User: The target is an ABM domain-containing protein from Microbacteriaceae. What site does this nanobody face?

Target: MTAADQDAEPVVLYAEFTARADSVAVVEGLITDYAQTVRAEPGNVTFDVYRREESPAEFVVFEIYRDRAAFEAHLGAEPGRAFNEVLVQHIEGAGSDLHFLTPVTR

Starting nanobody: EVQLVESGGGLVQPGGSLTLSCAASGFISAIYEMAWYRQAPGKKRELVAGIDNDGDIEYMDSVKGRFTISRDNAKNSVYLQMNSLRAEDTAVYYCAAIFRHFPLSTYWGQGTLVTVSS

Structure prediction before any mutation:
């Protein structure tokens, strides 16, 4: 597989972060609105948001972008910068954990 | 996809030196910052040193002057030169790739053990 072929493959990932205990509803509202914007991006395939049942302040966001360029465009988009400036005020720690995935099923 | 492979850990005497290496592959251009974290048993994972795309470097206070982070863009690698090692530097060291995502998302390597003991 060449470097150009790797650039054309979907980017699949999930992100994890924890809302501060008094901010779960705020974070839900923020990410619900943001998800609509992300799903409208030409290169976004999936942007699904969950909270863990056993730890309801813990968020999991599953994402798929059509290719590397689509993911890079997402990272550079202004709505994401605006969302992140508010999100940081309502989560534990400085950010999130990120996990890239290789699809097993097609 | 991004892969981070750390190497260079091992057993060293107090006052000794080690060089940690982290080779990154995949879509490296999306990475905003490369960093080394460490975690001792029973403690939180803590930032040791970081270097961003603008070349700005940061160190935790206890390692400043003893550790040096550097980046080799041709090899897509980041290094941590650790000198004057002390027992309290014993930890698993993790390479980390930071993306501007939620608001800063960290992708972790597998870790490499550094043990400082006589």
């Amino acid at each position: 597989m060449t470097a150009a072929d790797q650039d054309a493959e979907p980017v699949v990932l999930y992100a994890e972060f924890t809302a501060r205990a008094d901010s779960v509803a705020v974070v839900e509202g923020l990410i619900t609105d943001y998800a609509q914007t992300v799903r409208a991006e030409p290169g976004n395939v999936t942007f699904d948001v969950y909270r863990r049942e056993e730890s309801p302040a813990e968020f999991v966001v599953f994402e798929i972008y059509r290719d590397r360029a689509a993911f890079e465009a997402h990272l550079g988009a202004e709505p994401g910068r605006a969302f992140n400036e508010v999100l940081v005020q309502h989560i534990e720690g400085a950010g999130s954990d990120l996990h890239f995935l290789t699809p097993v099923t097609r | 996809e991004v892969q981070l492979v750390e190497s260079g850990g091992g057993l060293v005497q107090p006052g000794g030196s080690l060089t940690l290496s982290c080779a990154a592959s995949g879509f490296i251009s999306a990475i905003y910052e490369m960093a080394w974290y460490r975690q001792a048993p029973g403690k939180k994972r803590e930032l040791v040193a970081g270097i961003d795309n603008d070349g700005d470097i940061e160190y935790m206070d206890s390692v400043k002057g003893r550790f040096t982070i550097s980046r080799d863009n041709a090899k897509n690698s980041v290094y941590l030169q650790m000198n004057s090692l002390r027992a309290e530097d014993t930890a698993v060291y993790y390479c980390a790739a930071i993306f501007r995502h939620f608001p800063l998302s960290t992708y972790w390597g597998q870790g490499t053990l550094v043990t400082v003991s006589s």

Expert: The site spans helices and strands. The nanobody's CDR3 loop reaches hydrophobic residues around target Phe83 and pairs its backbone with target Ser96 and Leu98. Numbering is sequential along each chain, not by an antibody scheme. All structures and binding effects here are computed, not measured.

User: What does p.Thr106Ser do to the nanobody?

Expert: Binder Thr106, in CDR3, makes backbone hydrogen bonds with target Ser96 and Leu98. Computed binding goes down, so threonine stays. The variant cannot be placed reliably; perhaps serine supports an extended backbone less well.

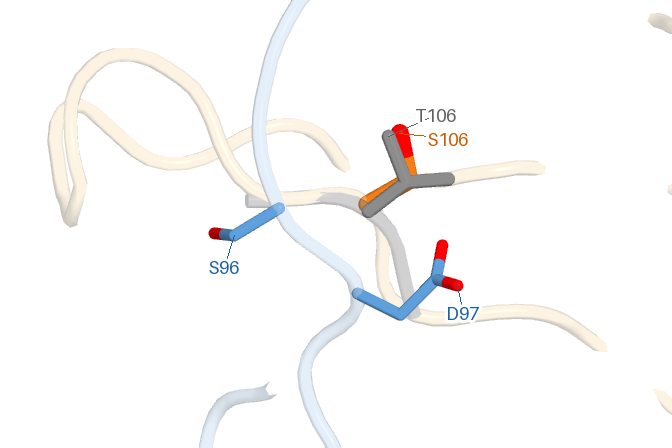
Mutation p.Thr106Ser near target Ser96 and Asp97, with the old side chain gray, the new one orange and target residues blue. Each close-up shows one of several predicted models, with close polar atoms joined by dashes; the text counts only contacts that most of the models share.

User: What about p.Ser29Lys/p.Thr106Arg?

Expert: Binder Ser29, in CDR1, hydrogen-bonds to target Glu72, while Thr106 pairs with the target strand. Computed binding goes up, making this the current lead. Lys29 rests against Glu72, and Arg106 keeps the pairing while adding a salt bridge to target Asp97. Positive charges plausibly suit these acidic neighbours, though this variant cannot separate their effects.

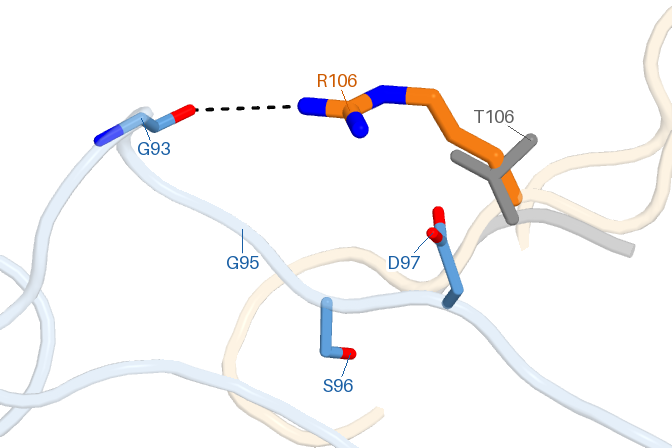
Mutation p.Thr106Arg beside target Gly95, Ser96 and Asp97.

User: And p.Phe99Leu/p.Pro103Val?

Expert: In CDR3, Phe99 lies against target Leu98 and Phe100, and Pro103 against target Asn84 and Val88. Computed binding falls sharply, and both mutations are dropped. No dependable pose emerges, but losing aromatic surface or proline's rigidity could unsettle the loop.

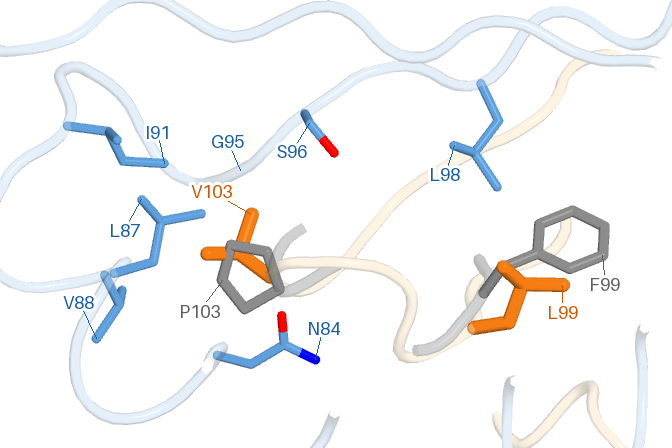
Mutations p.Phe99Leu/p.Pro103Val with target Asn84, Val88 and Leu98.

User: How does p.Phe102Leu/p.Ser105Ala fare?

Expert: Binder Phe102 reaches a hydrophobic pocket including target Phe17, Val61 and Phe83. Binder Ser105 hydrogen-bonds to target Ser96 and touches Leu98. This pair raises computed binding and becomes the current lead. Leu102 touches fewer pocket residues, keeping Val61 and Phe83, and Ala105 keeps Leu98. Binder His101 gains a hydrogen bond to target His74, so smaller side chains may let the loop settle better.

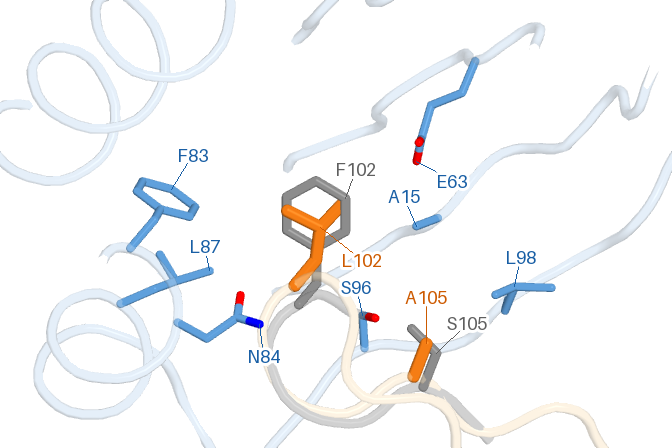
Mutations p.Phe102Leu/p.Ser105Ala among target Phe83, Ser96 and Leu98.

User: What happens with p.Gly26Tyr?

Expert: Gly26, in CDR1, only grazes target Arg68. Computed binding drops steeply, so glycine remains. The variant's placement is uncertain; the loop may need glycine's flexibility or lack room for a ring.

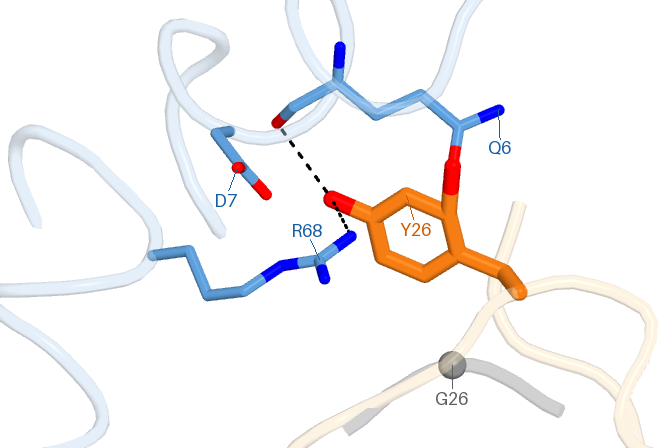
Mutation p.Gly26Tyr near target Gln6, Asp7 and Arg68.

User: And p.Ala105Tyr/p.Arg106His?

Expert: Binder Ala105 touches target Leu98, and binder Arg106 supplies strand pairing and the salt bridge to target Asp97. Computed binding goes far down, leaving the current lead in place. Tyr105 contacts target Leu98 and Phe100, and His106 hydrogen-bonds to Asp97, but the pairing and salt bridge vanish. The added packing probably cannot replace them.

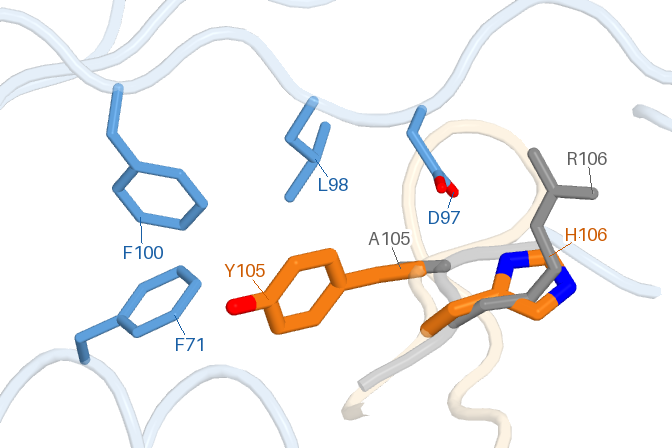
Mutations p.Ala105Tyr/p.Arg106His near target Asp97, Leu98 and Phe100, with the old binder laid onto the new pose.

User: What does p.His101Tyr do?

Expert: Binder His101 hydrogen-bonds to target Glu63 and His74, touches Leu75 and has a backbone hydrogen bond with Ser96. Computed binding declines, and histidine is retained. Tyr101 keeps the first three partners and adds target Leu98, but loses the Ser96 bond, while binder Leu102 leaves target Val61. The larger ring may nudge the loop outward.

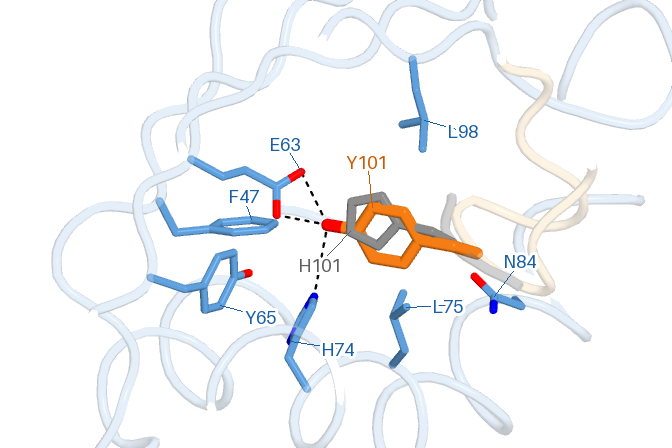
Mutation p.His101Tyr among target Glu63, His74, Leu75 and Leu98.

User: How about p.His101Thr/p.Leu104Ser?

Expert: Binder His101 holds that polar network, and Leu104 pairs its backbone with target Ser96. A large fall in computed binding rules the pair out. Without a trustworthy pose, one can only suggest that threonine is too short to reach histidine's partners.

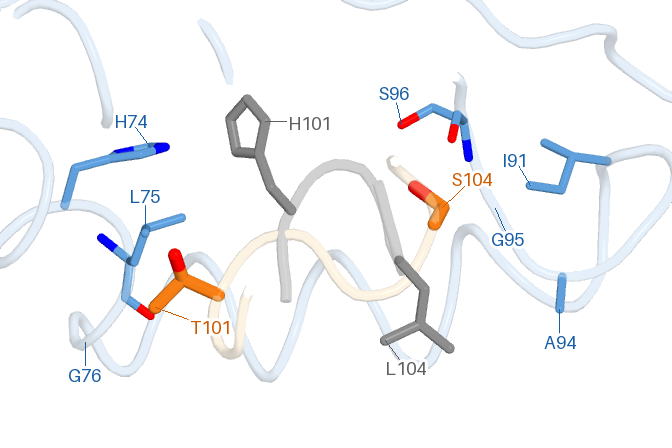
Mutations p.His101Thr/p.Leu104Ser near target His74, Leu75 and Ser96, with the variant laid onto the earlier design's pose.

User: And p.Ala30Tyr/p.Leu104Gln?

Expert: Ala30, in CDR1, brushes target Glu72 and Leu75, while binder Leu104 bonds to target Ser96. Computed binding goes down markedly, and neither is kept. Tyr30 lies against target Glu72, Leu75 and Gly76, and Gln104 preserves the backbone bond. Binder Arg106 loses one hydrogen bond to Ser96, but the contacts hardly explain so large a fall.

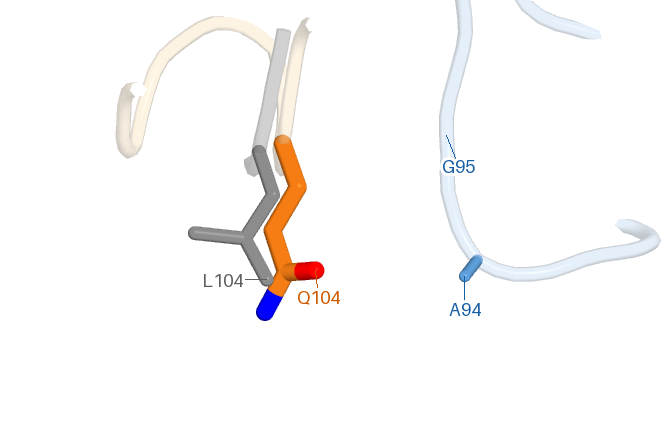
Mutation p.Leu104Gln beside target Ala94 and Gly95.

User: What comes of p.Lys29Arg/p.Leu104Val?

Expert: In the current lead, Lys29 only skims target Glu72, and Leu104 has its backbone bond to target Ser96. The pair lowers computed binding and is set aside. Both new residues keep those contacts, yet binder His101 loses target His74. A subtle change in loop shape may be responsible.

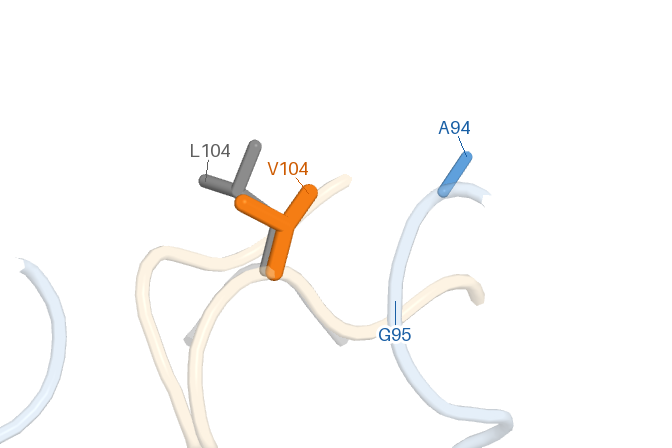
Mutation p.Leu104Val beside target Ala94 and Gly95.

User: And p.Leu104Trp alone?

Expert: Binder Leu104 again starts from its backbone bond to target Ser96. Computed binding plunges, so leucine stays. No reliable arrangement is predicted. Tryptophan may be too bulky here, even though the original contact runs through the backbone.

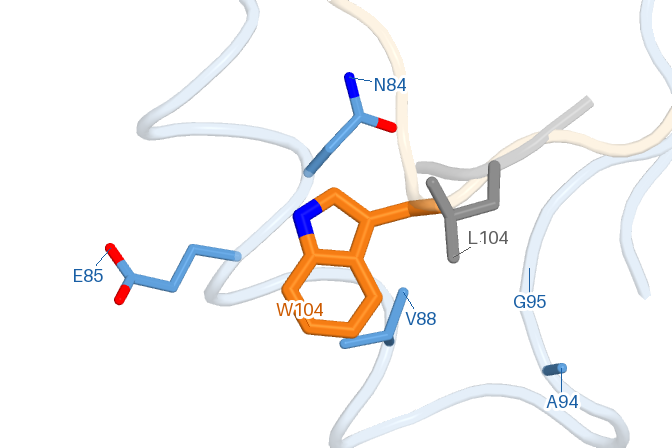
Mutation p.Leu104Trp near target Val88, Ala94 and Gly95.

User: What about the reversion p.Arg106Thr?

Expert: Binder Arg106 pairs with target Ser96 and Leu98 and forms a salt bridge with Asp97. Computed binding goes down a long way, and arginine is kept. Thr106 scarcely reaches Ser96, and binder Trp108 loses its hydrogen bond to Asp97. This isolates arginine's value in the current lead. Threonine does pair in the starting design, so its fit apparently depends on its neighbours.

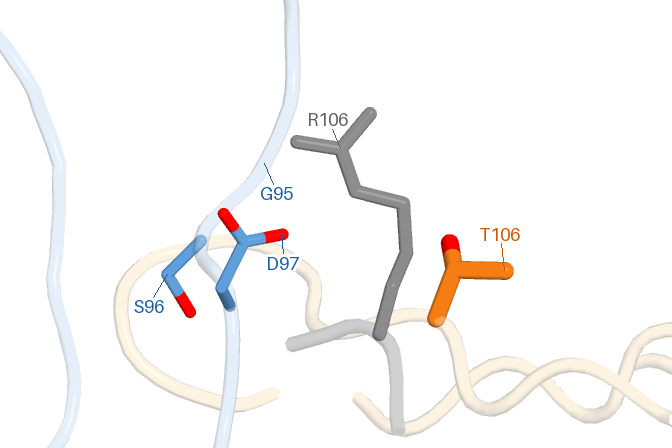
Mutation p.Arg106Thr with target Gly95, Ser96 and Asp97.

User: How does p.Arg100Trp/p.Leu102Gln do?

Expert: Binder Arg100 lightly touches target Leu75 and Asn84, while binder Leu102 sits against target Val61 and Phe83. There is a steep drop in computed binding, and the current lead stands. The pose is unresolved. Burying a polar amide in a hydrophobic pocket could be costly, though tryptophan may also contribute.

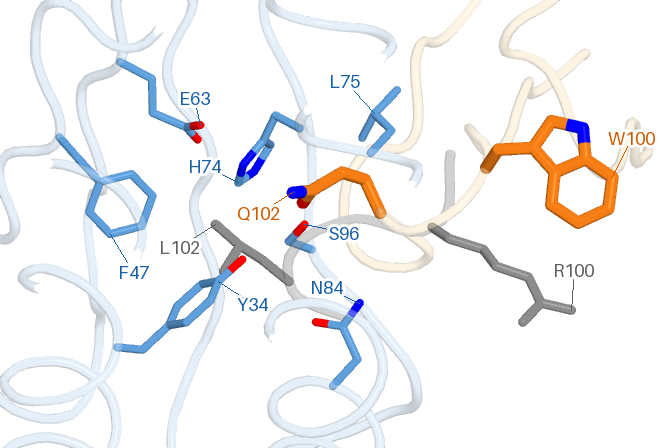
Mutations p.Arg100Trp/p.Leu102Gln near target Tyr34, Leu75 and Asn84, with the variant laid onto the earlier design's pose.

User: And p.Arg100Ile/p.Pro103Phe?

Expert: Binder Arg100 has only those glancing contacts, whereas Pro103 nestles among target Asn84, Leu87, Val88, Ile91 and Gly95. Computed binding falls heavily, so neither carries forward. Ile100 remains peripheral. Phe103 reaches target Ala94 and has a backbone hydrogen bond with Asn84, but loses Leu87. Proline's compact ring may fit better, although losing arginine's charge could also matter.

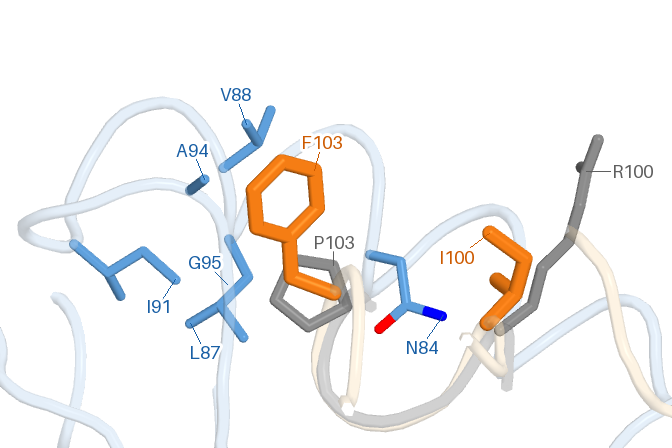
Mutations p.Arg100Ile/p.Pro103Phe with target Asn84, Leu87, Val88 and Ile91.

User: What does p.Tyr107Leu do?

Expert: Tyr107, at the end of CDR3, contacts target Leu98 and Phe100. Computed binding rises, and this variant becomes the current lead. Leu107 keeps only Phe100. Binder Glu1 takes over target Val11 and Phe100 from binder Phe27 and forms a salt bridge with target Arg68. The smaller side chain may let the nanobody's N-terminus approach.

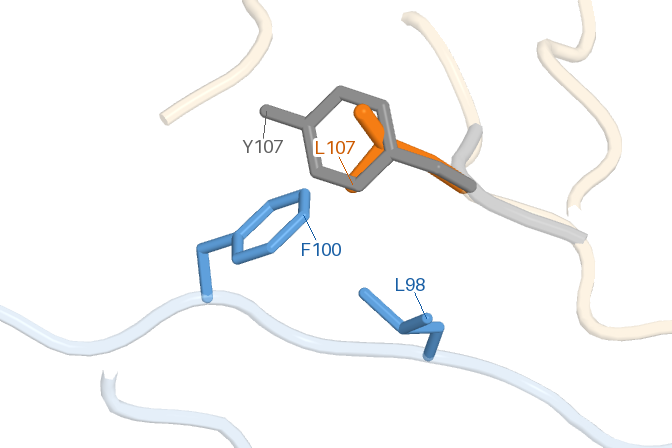
Mutation p.Tyr107Leu beside target Leu98 and Phe100.

User: And p.Pro103Tyr/p.Arg106His?

Expert: Binder Pro103 sits against the target helix around Leu87 and Val88, and binder Arg106 pairs with the target strand. Computed binding goes down greatly, and the pair is discarded. The pose shifts: His106 keeps the pairing, but Tyr103 merely grazes the helix and binder Glu1 loses its new contacts. Tyrosine may not fit proline's niche, though neither mutation is isolated.

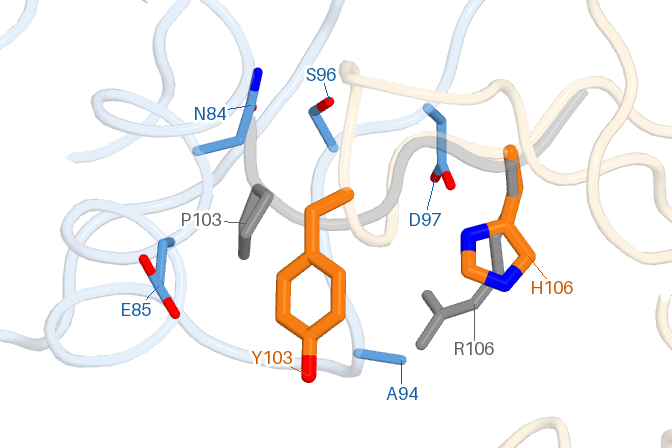
Mutations p.Pro103Tyr/p.Arg106His near target Asn84, Ser96 and Asp97, with the old binder laid onto the new pose.

User: Which design is best overall?

Expert: It is p.Ser29Lys/p.Phe102Leu/p.Ser105Ala/p.Thr106Arg/p.Tyr107Leu. Its computed binding is far above the start's, and its interface is predicted with moderate confidence.

Final nanobody: EVQLVESGGGLVQPGGSLTLSCAASGFIKAIYEMAWYRQAPGKKRELVAGIDNDGDIEYMDSVKGRFTISRDNAKNSVYLQMNSLRAEDTAVYYCAAIFRHLPLARLWGQGTLVTVSS

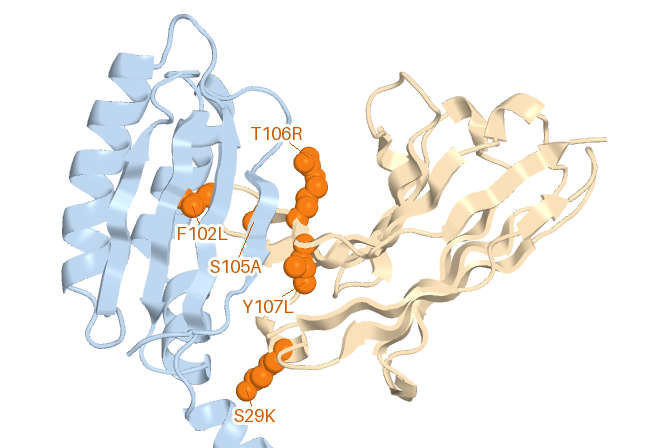
The whole final complex, with the target pale blue, the binder pale orange and side chains that differ from the start as orange spheres.

User: What does this target want from a binder?

Expert: The predictions favor a CDR3 whose backbone pairs with target Ser96 and Leu98 through binder positions 104 and 106. Leucine is preferred at 104 and arginine at 106, although arginine's salt bridge is absent from the final model. Binder His101 supplies hydrogen bonds to target Glu63 and His74, binder Leu102 occupies the hydrophobic pocket, and compact Pro103 fits the adjoining target helix.

Around target Leu98 and Phe100, the favored binder side chains are nonpolar: Phe99, small Ala105 and Leu107. At the edges, opposite charges meet, binder Lys29 with target Glu72 and binder Glu1 with target Arg68. The gains involving positions 29, 102 and 105 come only from paired mutations.

The predictions most directly disfavor tyrosine at binder positions 26 and 101, tryptophan at 104, and serine or threonine at 106. Paired variants also caution against replacing Pro103 or making position 102 polar. Extra bulk often adds contacts while computed binding goes down, so preserving the loop's fit appears to matter more than touching more of the target.